The target was a DUF1844 domain-containing protein from Desulfovibrionaceae.

Target sequence: MQQPHDTPSSTGNTKDCDCGSGLHDNGGQCLPEVNLSHFVLSLGMTAMFHLGEMPDPQTGSVITDLGLAKHTIDTLSMLKEKTEGNRTPEETKQLENLLFELRMLYVKKSN

Starting nanobody, numbered sequentially rather than by an antibody scheme: QVQLQESGGGLVQAGGSLRLSCATSTHTSSYDLMAWFRQAPGKEREFVAVLKVSSGATDYANSVKNRFTISRDNAKNTVYLQMNSLKPEDTAVYYCAAIDDGSVKQDRLDLDNWGQGTQVTVSS

This is the structural model for those sequences.
């Protein structure tokens, strides 16, 4: 068909980097930059898996473990507390929105 | 320890309305979420509605969406559940629950912050 499928990579400083935006090439493996937002997103995904909201990307299984979900959500809560006064507005909004959604789901799945 | 007291239940005909109240022993601002659950005889307790205290954002079970409204009174330590267009399927004991923000507690939500329940019976 017609559309070119150029893969314009991020504006990385190396000509051999083919990772997407916000990723780093670490010996042939694309990994996210180390920052608060990516760590928060990773924990949010872990909580979502334990809430039964998505399959585990490695196993394909859907599990529900409310104890692990709560533990992960509480970890995010602790992180929000420990970073108080040391976040960008965007990081603050991300944490607040994520905690809101995760806690709402946790309540909905509790009995 | 927080104590939760539900009230406002009763017998009502289908299509009718009731408003449930949940009085808390501490300011509702002490909690992240306030929620209502219900349990019909022989069934598991199920989620009804939840309110984010700081923002007022709400969410509902699909079975009650557009019929029930959760709200709170900031001047009182009280959360409400307005129930309209009631159906016999809404017959249950209704419980309120509170979740703190986890900053000082490690207790599970469902063990420490339930009320005693109030019976709602909807006749056909």
């Amino acid at each position: 068909m017609q559309q070119p499928h150029d893969t314009p990579s991020s504006t990385g400083n190396t000509k051999d980097c083919d990772c997407g935006s916000g990723l780093h090439d670490n010996g042939g493996q694309c990994l996210p930059e180390v920052n608060l937002s990516h760590f928060v997103l990773s924990l949010g995904m872990t909580a979502m898996f334990h809430l039964g909201e998505m399959p585990d990307p490695q196993t394909g299984s859907v599990i529900t473990d409310l104890g692990l979900a709560k533990h992960t959500i509480d970890t995010l809560s602790m992180l929000k507390e420990k970073t108080e006064g040391n976040r960008t507005p965007e990081e603050t909004k991300q944490l607040e929105n994520l905690l809101f959604e995760l806690r709402m789901l946790y309540v909905k799945k509790s009995n | 320890q927080v104590q939760l007291q539900e009230s406002g239940g009763g017998l009502v005909q289908a299509g009718g309305s009731l408003r449930l109240s949940c009085a808390t022993s501490t300011h509702t601002s002490s909690y992240d979420l306030m929620a209502w659950f219900r349990q019909a005889p022989g069934k598991e307790r199920e989620f009804v509605a939840v309110l984010k205290v700081s923002s007022g954002a709400t969410d509902y079970a699909n079975s009650v969406k557009n019929r029930f409204t959760i709200s709170r009174d900031n001047a009182k330590n009280t959360v409400y559940l307005q129930m309209n267009s009631l159906k016999p399927e809404d017959t249950a004991v209704y419980y309120c629950a509170a979740i703190d923000d986890g900053s000082v507690k490690q207790d599970r939500l469902d063990l420490d912050n339930w009320g005693q329940g109030t019976q709602v019976t909807v006749s056909s």

All structures, and all judgments of whether binding rose, fell or held, came from computation rather than measurement.

## Step 1: Position 35

The thing to know about glycine in place of the binder's Ala35 is that it weakened the predicted interaction with the target. This CDR1 alanine had only grazed the target's Val107, yet without it the nanobody could not be placed reliably. So light a contact hardly explains the loss, although glycine may have loosened the binder's own structure. The starting design was kept.

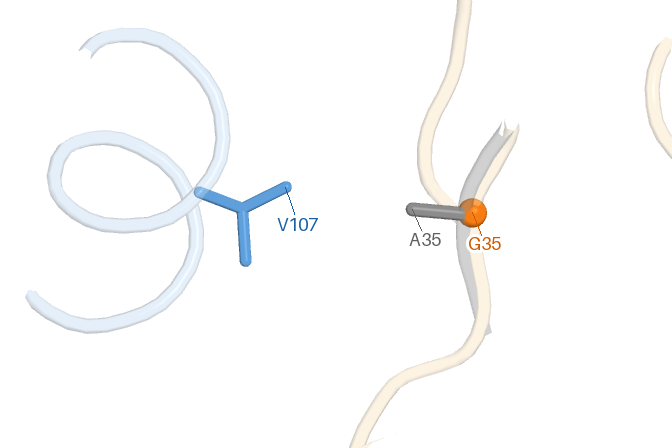
Glycine in place of Ala35, overlaid on the earlier pose near the target's Val107, with the old side chain gray, the new orange and target residues blue. Dashes in these pictures mark polar contacts in a single prediction; the text goes by what most predictions agree on, which may be fewer bonds.

## Step 2: Position 109

The predicted affinity of the variant with glycine in place of Leu109, set against the starting design, came out behind. The leucine, in CDR3, had rested against the target's Tyr106, and the variant had no dependable binding arrangement. Glycine offers no side chain to cover an aromatic ring, so the loss of hydrophobic contact was a likely cause. Leu109 stayed.

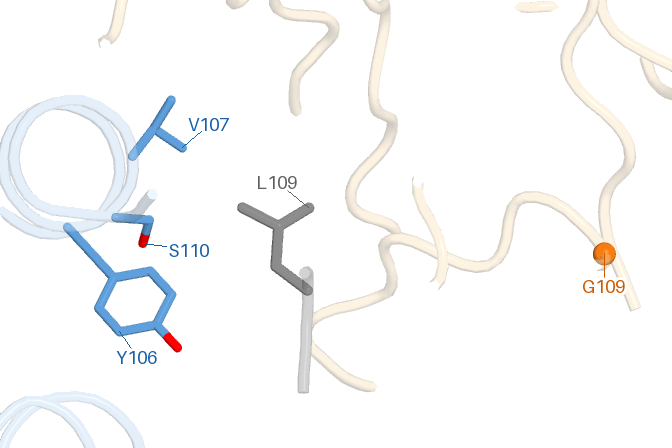
Glycine in place of Leu109, overlaid on the earlier pose near the target's Tyr106, Val107 and Ser110.

## Step 3: Position 32

With tyrosine in place of Asp32, predicted binding went up. The CDR1 aspartate had formed a salt bridge with the target's Arg103. Tyrosine gave up that pairing but stayed against the arginine, made contact with the target's Phe100 and donated a hydrogen bond to the Phe100 backbone. An exposed salt bridge competes with water and can be worth little, so a broad ring with a polar tip may have served better. This variant became the best design so far.

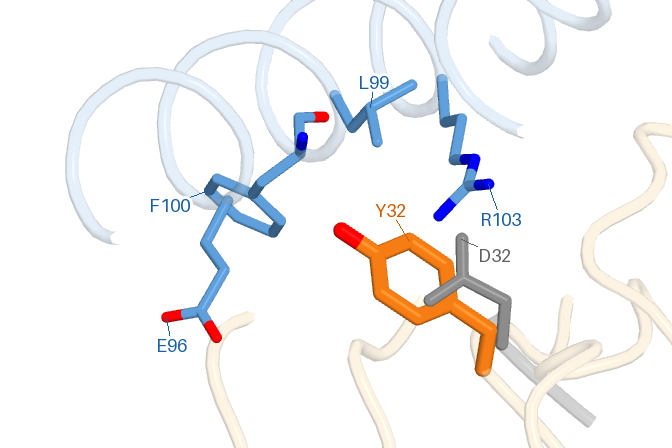
Tyrosine in place of Asp32, with the target's Glu96, Leu99, Phe100 and Arg103.

## Step 4: Positions 102 and 107

Serine in place of Gly102, together with serine in place of Asp107, strengthened the predicted interaction. Neither CDR3 position had been in lasting contact with the target, and position 102 remained unengaged. The binder's Ser107, however, formed a hydrogen bond to the target's Asp74 and another, through its backbone, to the target's Lys70. Elsewhere, the binder's Tyr32 gained a hydrogen bond to the target's Arg103, while the target's Asn111 gained contact with the binder's Phe37 and lost a hydrogen bond to its Glu44.

A neutral hydroxyl can approach a carboxylate that would repel aspartate, which offered a plausible explanation. Neither substitution was tested alone, so the credit could not be divided. Both were carried forward.

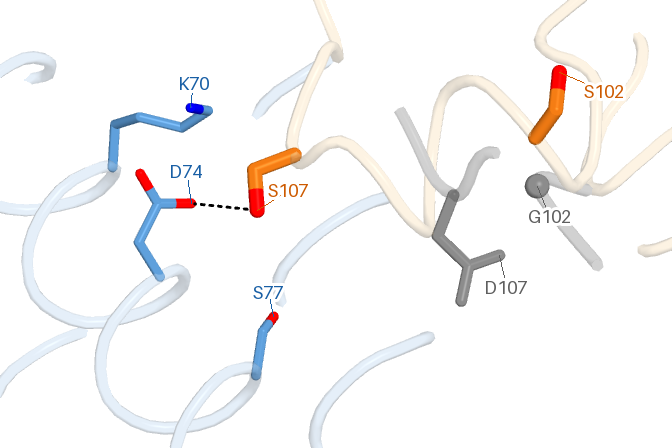
Serines in place of Gly102 and Asp107, with the old binder overlaid on the new pose near the target's Lys70, Asp74 and Ser77.

## Step 5: Position 110

Against the best design so far, the variant with glycine in place of Asp110 came out ahead in predicted affinity. Neither residue at this CDR3 position engaged the target consistently, and the gains appeared elsewhere. The binder's Leu109 made a backbone hydrogen bond to the target's Lys70, its Ser107 settled against the target's Asp74, and its Leu33 met the target's Met104. Glycine's backbone freedom, or the removal of a negative charge, may have let the loop seat more closely. Gly110 was retained.

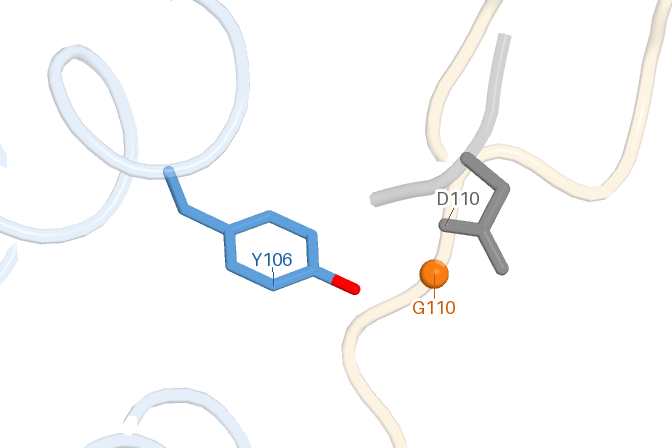
Glycine in place of Asp110, with the target's Tyr106.

## Step 6: Position 103

What happened to predicted binding with phenylalanine in place of the binder's Ser103 was that it fell sharply. The serine, in CDR3, had no regular partner on the target, and the variant yielded no trustworthy complex. The contacts did not explain this result, though a bulky ring could have altered the shape of the loop. The substitution was discarded.

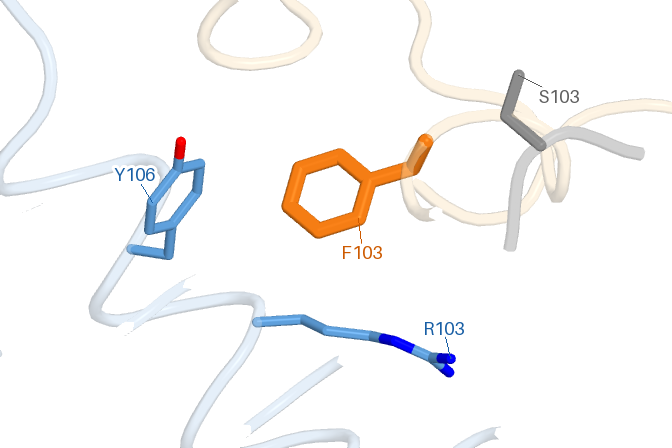
Phenylalanine in place of the binder's Ser103, with the target's Arg103 and Tyr106.

## Step 7: Position 33

Isoleucine in place of Leu33 greatly weakened the predicted interaction. The CDR1 leucine had lain against the target's Arg103 and Met104, whereas the isoleucine variant found no convincing fit. The two residues are isomers and similarly hydrophobic, but isoleucine branches nearer the backbone. The result therefore suggested that shape mattered here as well as nonpolar character. Leu33 was kept.

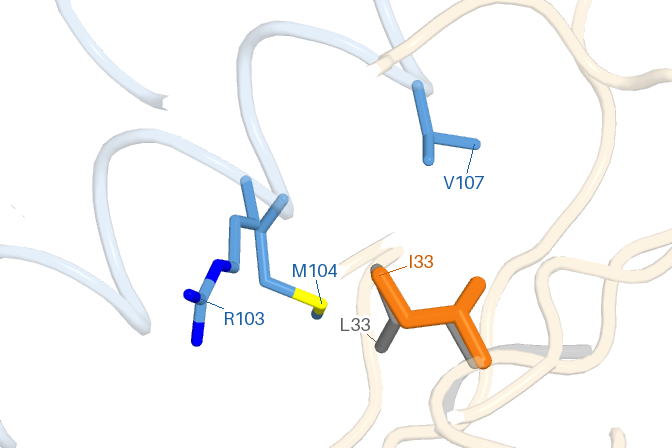
Isoleucine in place of Leu33, overlaid on the earlier pose near the target's Arg103, Met104 and Val107.

## Step 8: Position 104

The variant with histidine in place of Val104 came out far behind the best design so far in predicted affinity. This CDR3 valine had leaned on the target's Arg103, and with histidine the binder's placement became uncertain. Although arginine is charged at its tip, its hydrocarbon stem can accommodate a small nonpolar neighbor. A larger, polar ring probably suited that space less well, and the valine remained.

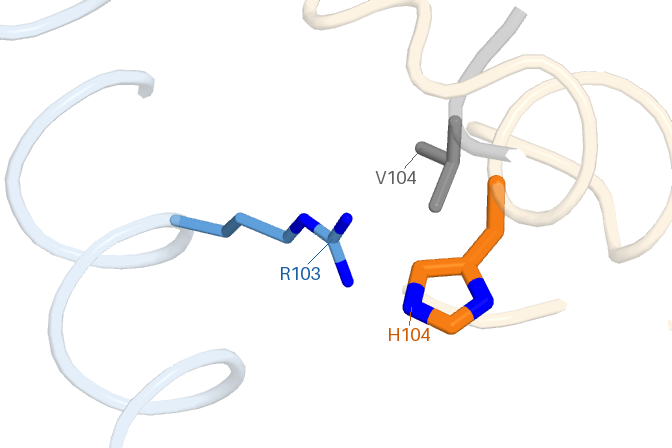
Histidine in place of the binder's Val104, with the target's Arg103.

## Step 9: Position 52

Predicted binding rose with asparagine in place of Lys52. Both side chains at this CDR2 position touched the target's Phe100. The new contacts lay in CDR3, where the binder's Ser107 and the backbone of its Val104 formed hydrogen bonds to the target's Ser77. In the starting design, Lys52 had sat close to the like charge of the target's Arg103, so a shorter, neutral residue may have eased repulsion or crowding while preserving the contact with the ring. Asn52 joined the best design so far.

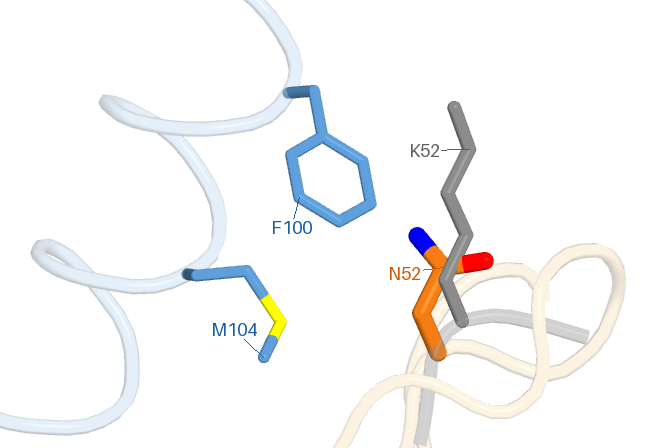
Asparagine in place of Lys52, with the target's Phe100 and Met104.

## Step 10: Positions 108 and 109

Tyrosine in place of Arg108, combined with phenylalanine in place of Leu109, weakened the predicted interaction severely. In CDR3, Arg108 had only brushed the target's Lys70 and Asp74, but Leu109 had made backbone hydrogen bonds to both while nestling against the target's Ile73, Arg103 and Tyr106. The variant bound in a different orientation in the model, with Tyr108 against the target's Glu96 and Phe100, and Phe109 no longer engaged.

The new aromatic contacts apparently did not make up for the loss of a well-connected anchor. Neither substitution could be blamed individually, and both were dropped.

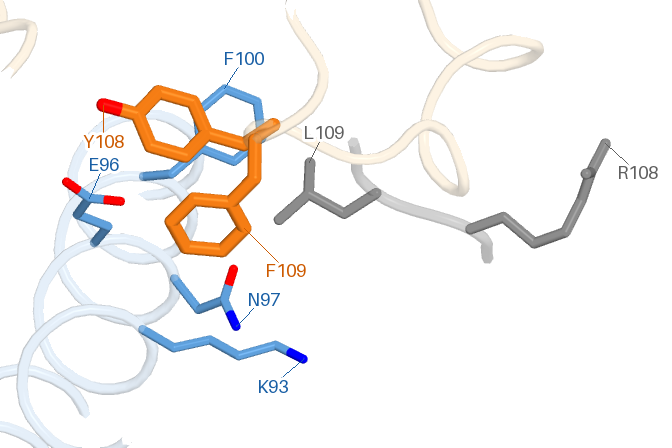
Tyrosine in place of Arg108 and phenylalanine in place of Leu109, with the old binder overlaid on the new pose near the target's Lys93, Glu96, Asn97 and Phe100.

## Step 11: Position 103 again

Phenylalanine in place of the binder's Ser103, this time in the design carrying Asn52, came out far behind in predicted affinity. As before, the serine had made no persistent contact, and the variant could not be positioned with confidence. The contacts again gave no explanation, but the repetition suggested that a loop position can be constrained without touching the target. Ser103 stayed.

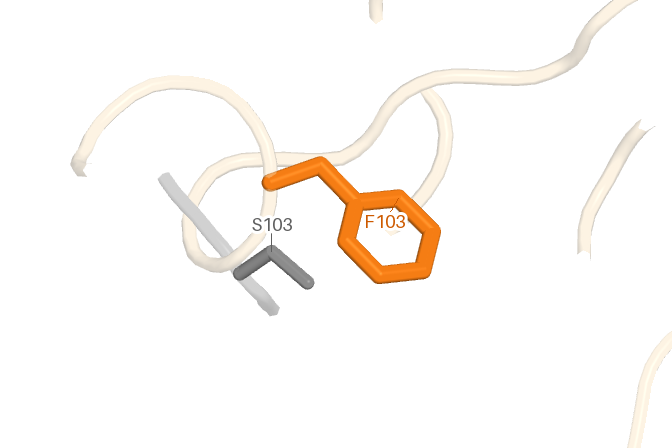
Phenylalanine in place of Ser103, overlaid on the earlier pose, with no target residue near enough to be drawn.

## Step 12: Position 55

What happened with arginine in place of Ser55 was that predicted binding went up. The CDR2 serine had scarcely reached the target's Phe100. Arginine lay against that ring and formed a hydrogen bond to the target's Asn97, although the bonds from the binder's Val104 and Ser107 to the target's Ser77 disappeared. A long stem ending in hydrogen-bond donors suits an aromatic ring beside an amide, and that gain seemed to outweigh the losses. The variant became the best design so far.

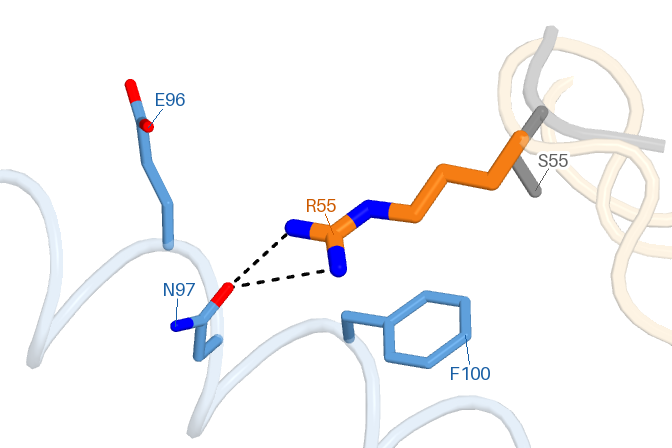
Arginine in place of Ser55, with the target's Glu96, Asn97 and Phe100.

## Step 13: Position 52 again

The thing to know about arginine in place of Asn52 is that it weakened the predicted interaction by a wide margin. Asparagine had sat against the target's Phe100, while the variant produced no reliable complex. Arginine restored the length and positive charge removed with lysine, probably near the target's Arg103 and now also near the binder's own Arg55. Either crowding or repulsion could have been responsible. Asn52 was retained.

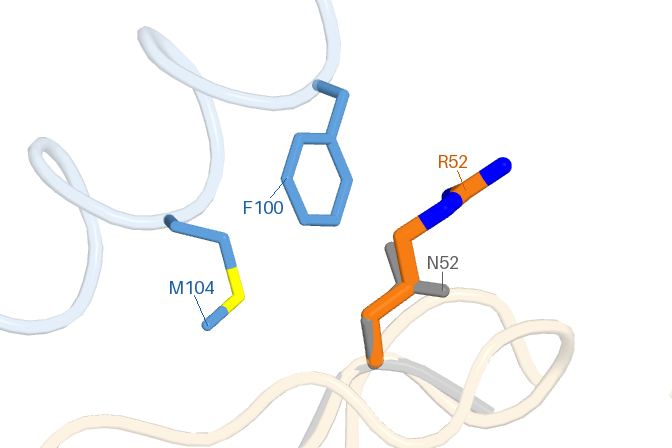
Arginine in place of Asn52, overlaid on the earlier pose near the target's Phe100 and Met104.

## Step 14: Position 111

The predicted affinity of the variant with lysine in place of Leu111 came out far below that of the best design so far. The CDR3 leucine had made a hydrophobic contact with the target's Val107, and no credible arrangement emerged with lysine. Valine offers nothing to compensate a charged group drawn out of water, which may explain the loss. The leucine was kept.

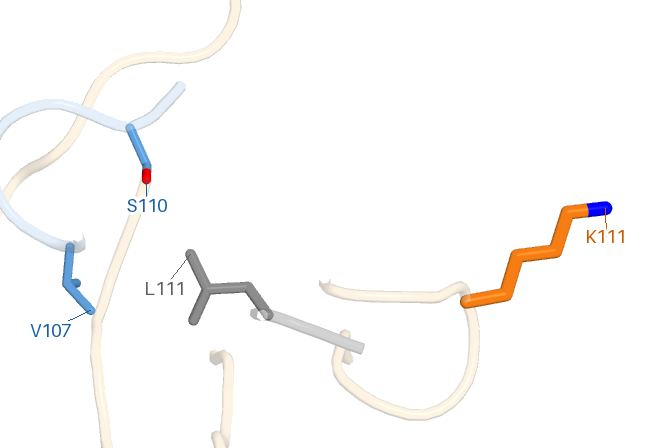
Lysine in place of Leu111, overlaid on the earlier pose near the target's Val107 and Ser110.

## Step 15: Position 52 once more

With tryptophan in place of Asn52, predicted binding dropped steeply. The asparagine's contact with the target's Phe100 might have suggested room for aromatic stacking, but the variant had no well-defined position on the target. Since tryptophan is uncharged, repulsion could not account for every result here. Lysine, arginine and tryptophan are all larger than asparagine, making limited space the simplest shared explanation. Asn52 remained.

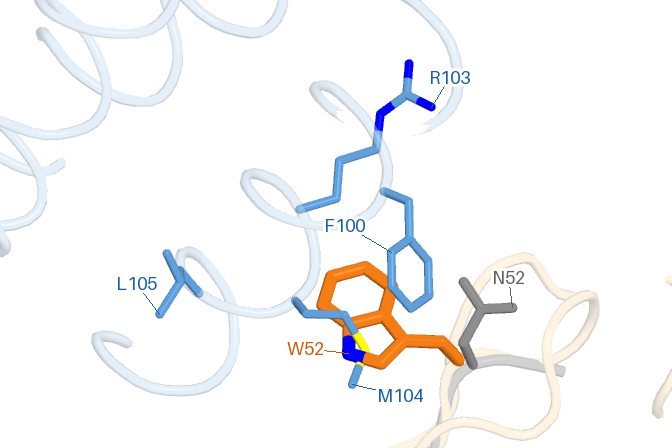
Tryptophan in place of Asn52, overlaid on the earlier pose near the target's Phe100, Arg103, Met104 and Leu105.

## Step 16: Position 50

Leucine in place of Val50 greatly weakened the predicted interaction. The CDR2 valine had fitted against the target's Met104 and Val107. Leucine kept the contact with Val107 but exchanged Met104 for the target's Arg103, and the binder shifted. Its Tyr32 lost the hydrogen bond to Arg103, its Leu33 lost contact with the same arginine, and its Phe37 parted from Val107. One extra carbon seemed enough to disturb a closely fitted surface, and the substitution was not adopted.

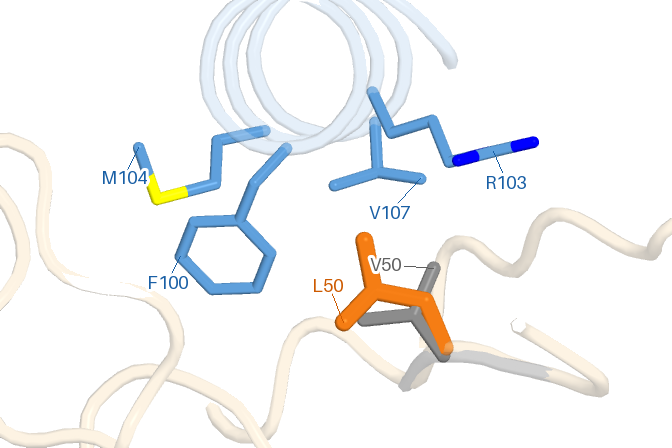
Leucine in place of Val50, with the old binder overlaid on the new pose near the target's Phe100, Arg103, Met104 and Val107.

## The final design and what the target favored

The best design overall was the one reached in step 12, carrying Tyr32, Asn52, Arg55, Ser102, Ser107 and Gly110. Its predicted binding was far better than that of the starting nanobody, and its interface was modelled with confidence.

Final sequence: QVQLQESGGGLVQAGGSLRLSCATSTHTSSYYLMAWFRQAPGKEREFVAVLNVSRGATDYANSVKNRFTISRDNAKNTVYLQMNSLKPEDTAVYYCAAIDDSSVKQSRLGLDNWGQGTQVTVSS

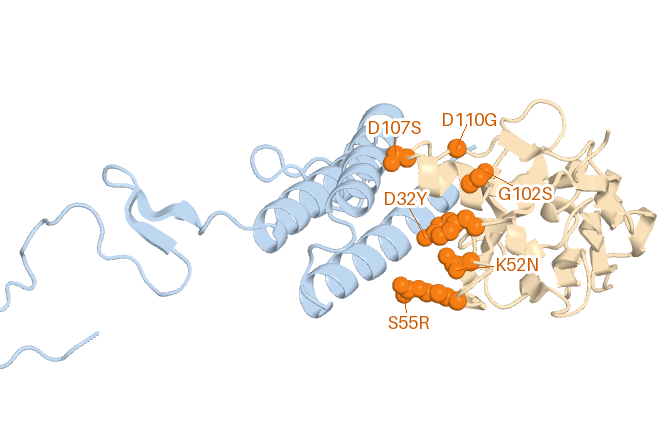
The whole final complex, with the target pale blue, the binder pale orange and the side chains that differ from the start as orange spheres.

The predictions favored closely fitted nonpolar side chains along the target helix bearing Phe100, Arg103, Met104, Tyr106 and Val107. The binder supplied these through Leu33, Val50, Val104, Leu109 and Leu111, with framework residues Phe37 and Phe47 also covering the target's Val107. Around the target's Phe100 and Arg103, the preferred binder residues were a hydrogen-bonding aromatic at position 32, a compact neutral residue at 52 and a long donor at 55 that reached the target's Asn97.

Polar contacts bordered this core. The binder's Asp59 paired with the target's Lys108, which also met the backbone of the binder's Tyr60, and the binder's Arg45 bonded to the backbone of the target's Asn111. On the other side, the backbone of the binder's Leu109 bonded to the target's Lys70 and Asp74, and its Ser107 to the backbone of the target's Met78. In this part of CDR3, the predictions favored designs with small neutral residues rather than aspartates at 107 and 110.

They disfavored extra bulk at binder positions 50, 52, 103 and 104, altered branching at 33, a charge at 111, glycine at 35 or 109, and paired aromatics at 108 and 109. Overall, they favored preserving the fit of the hydrophobic core while refining the residues around it.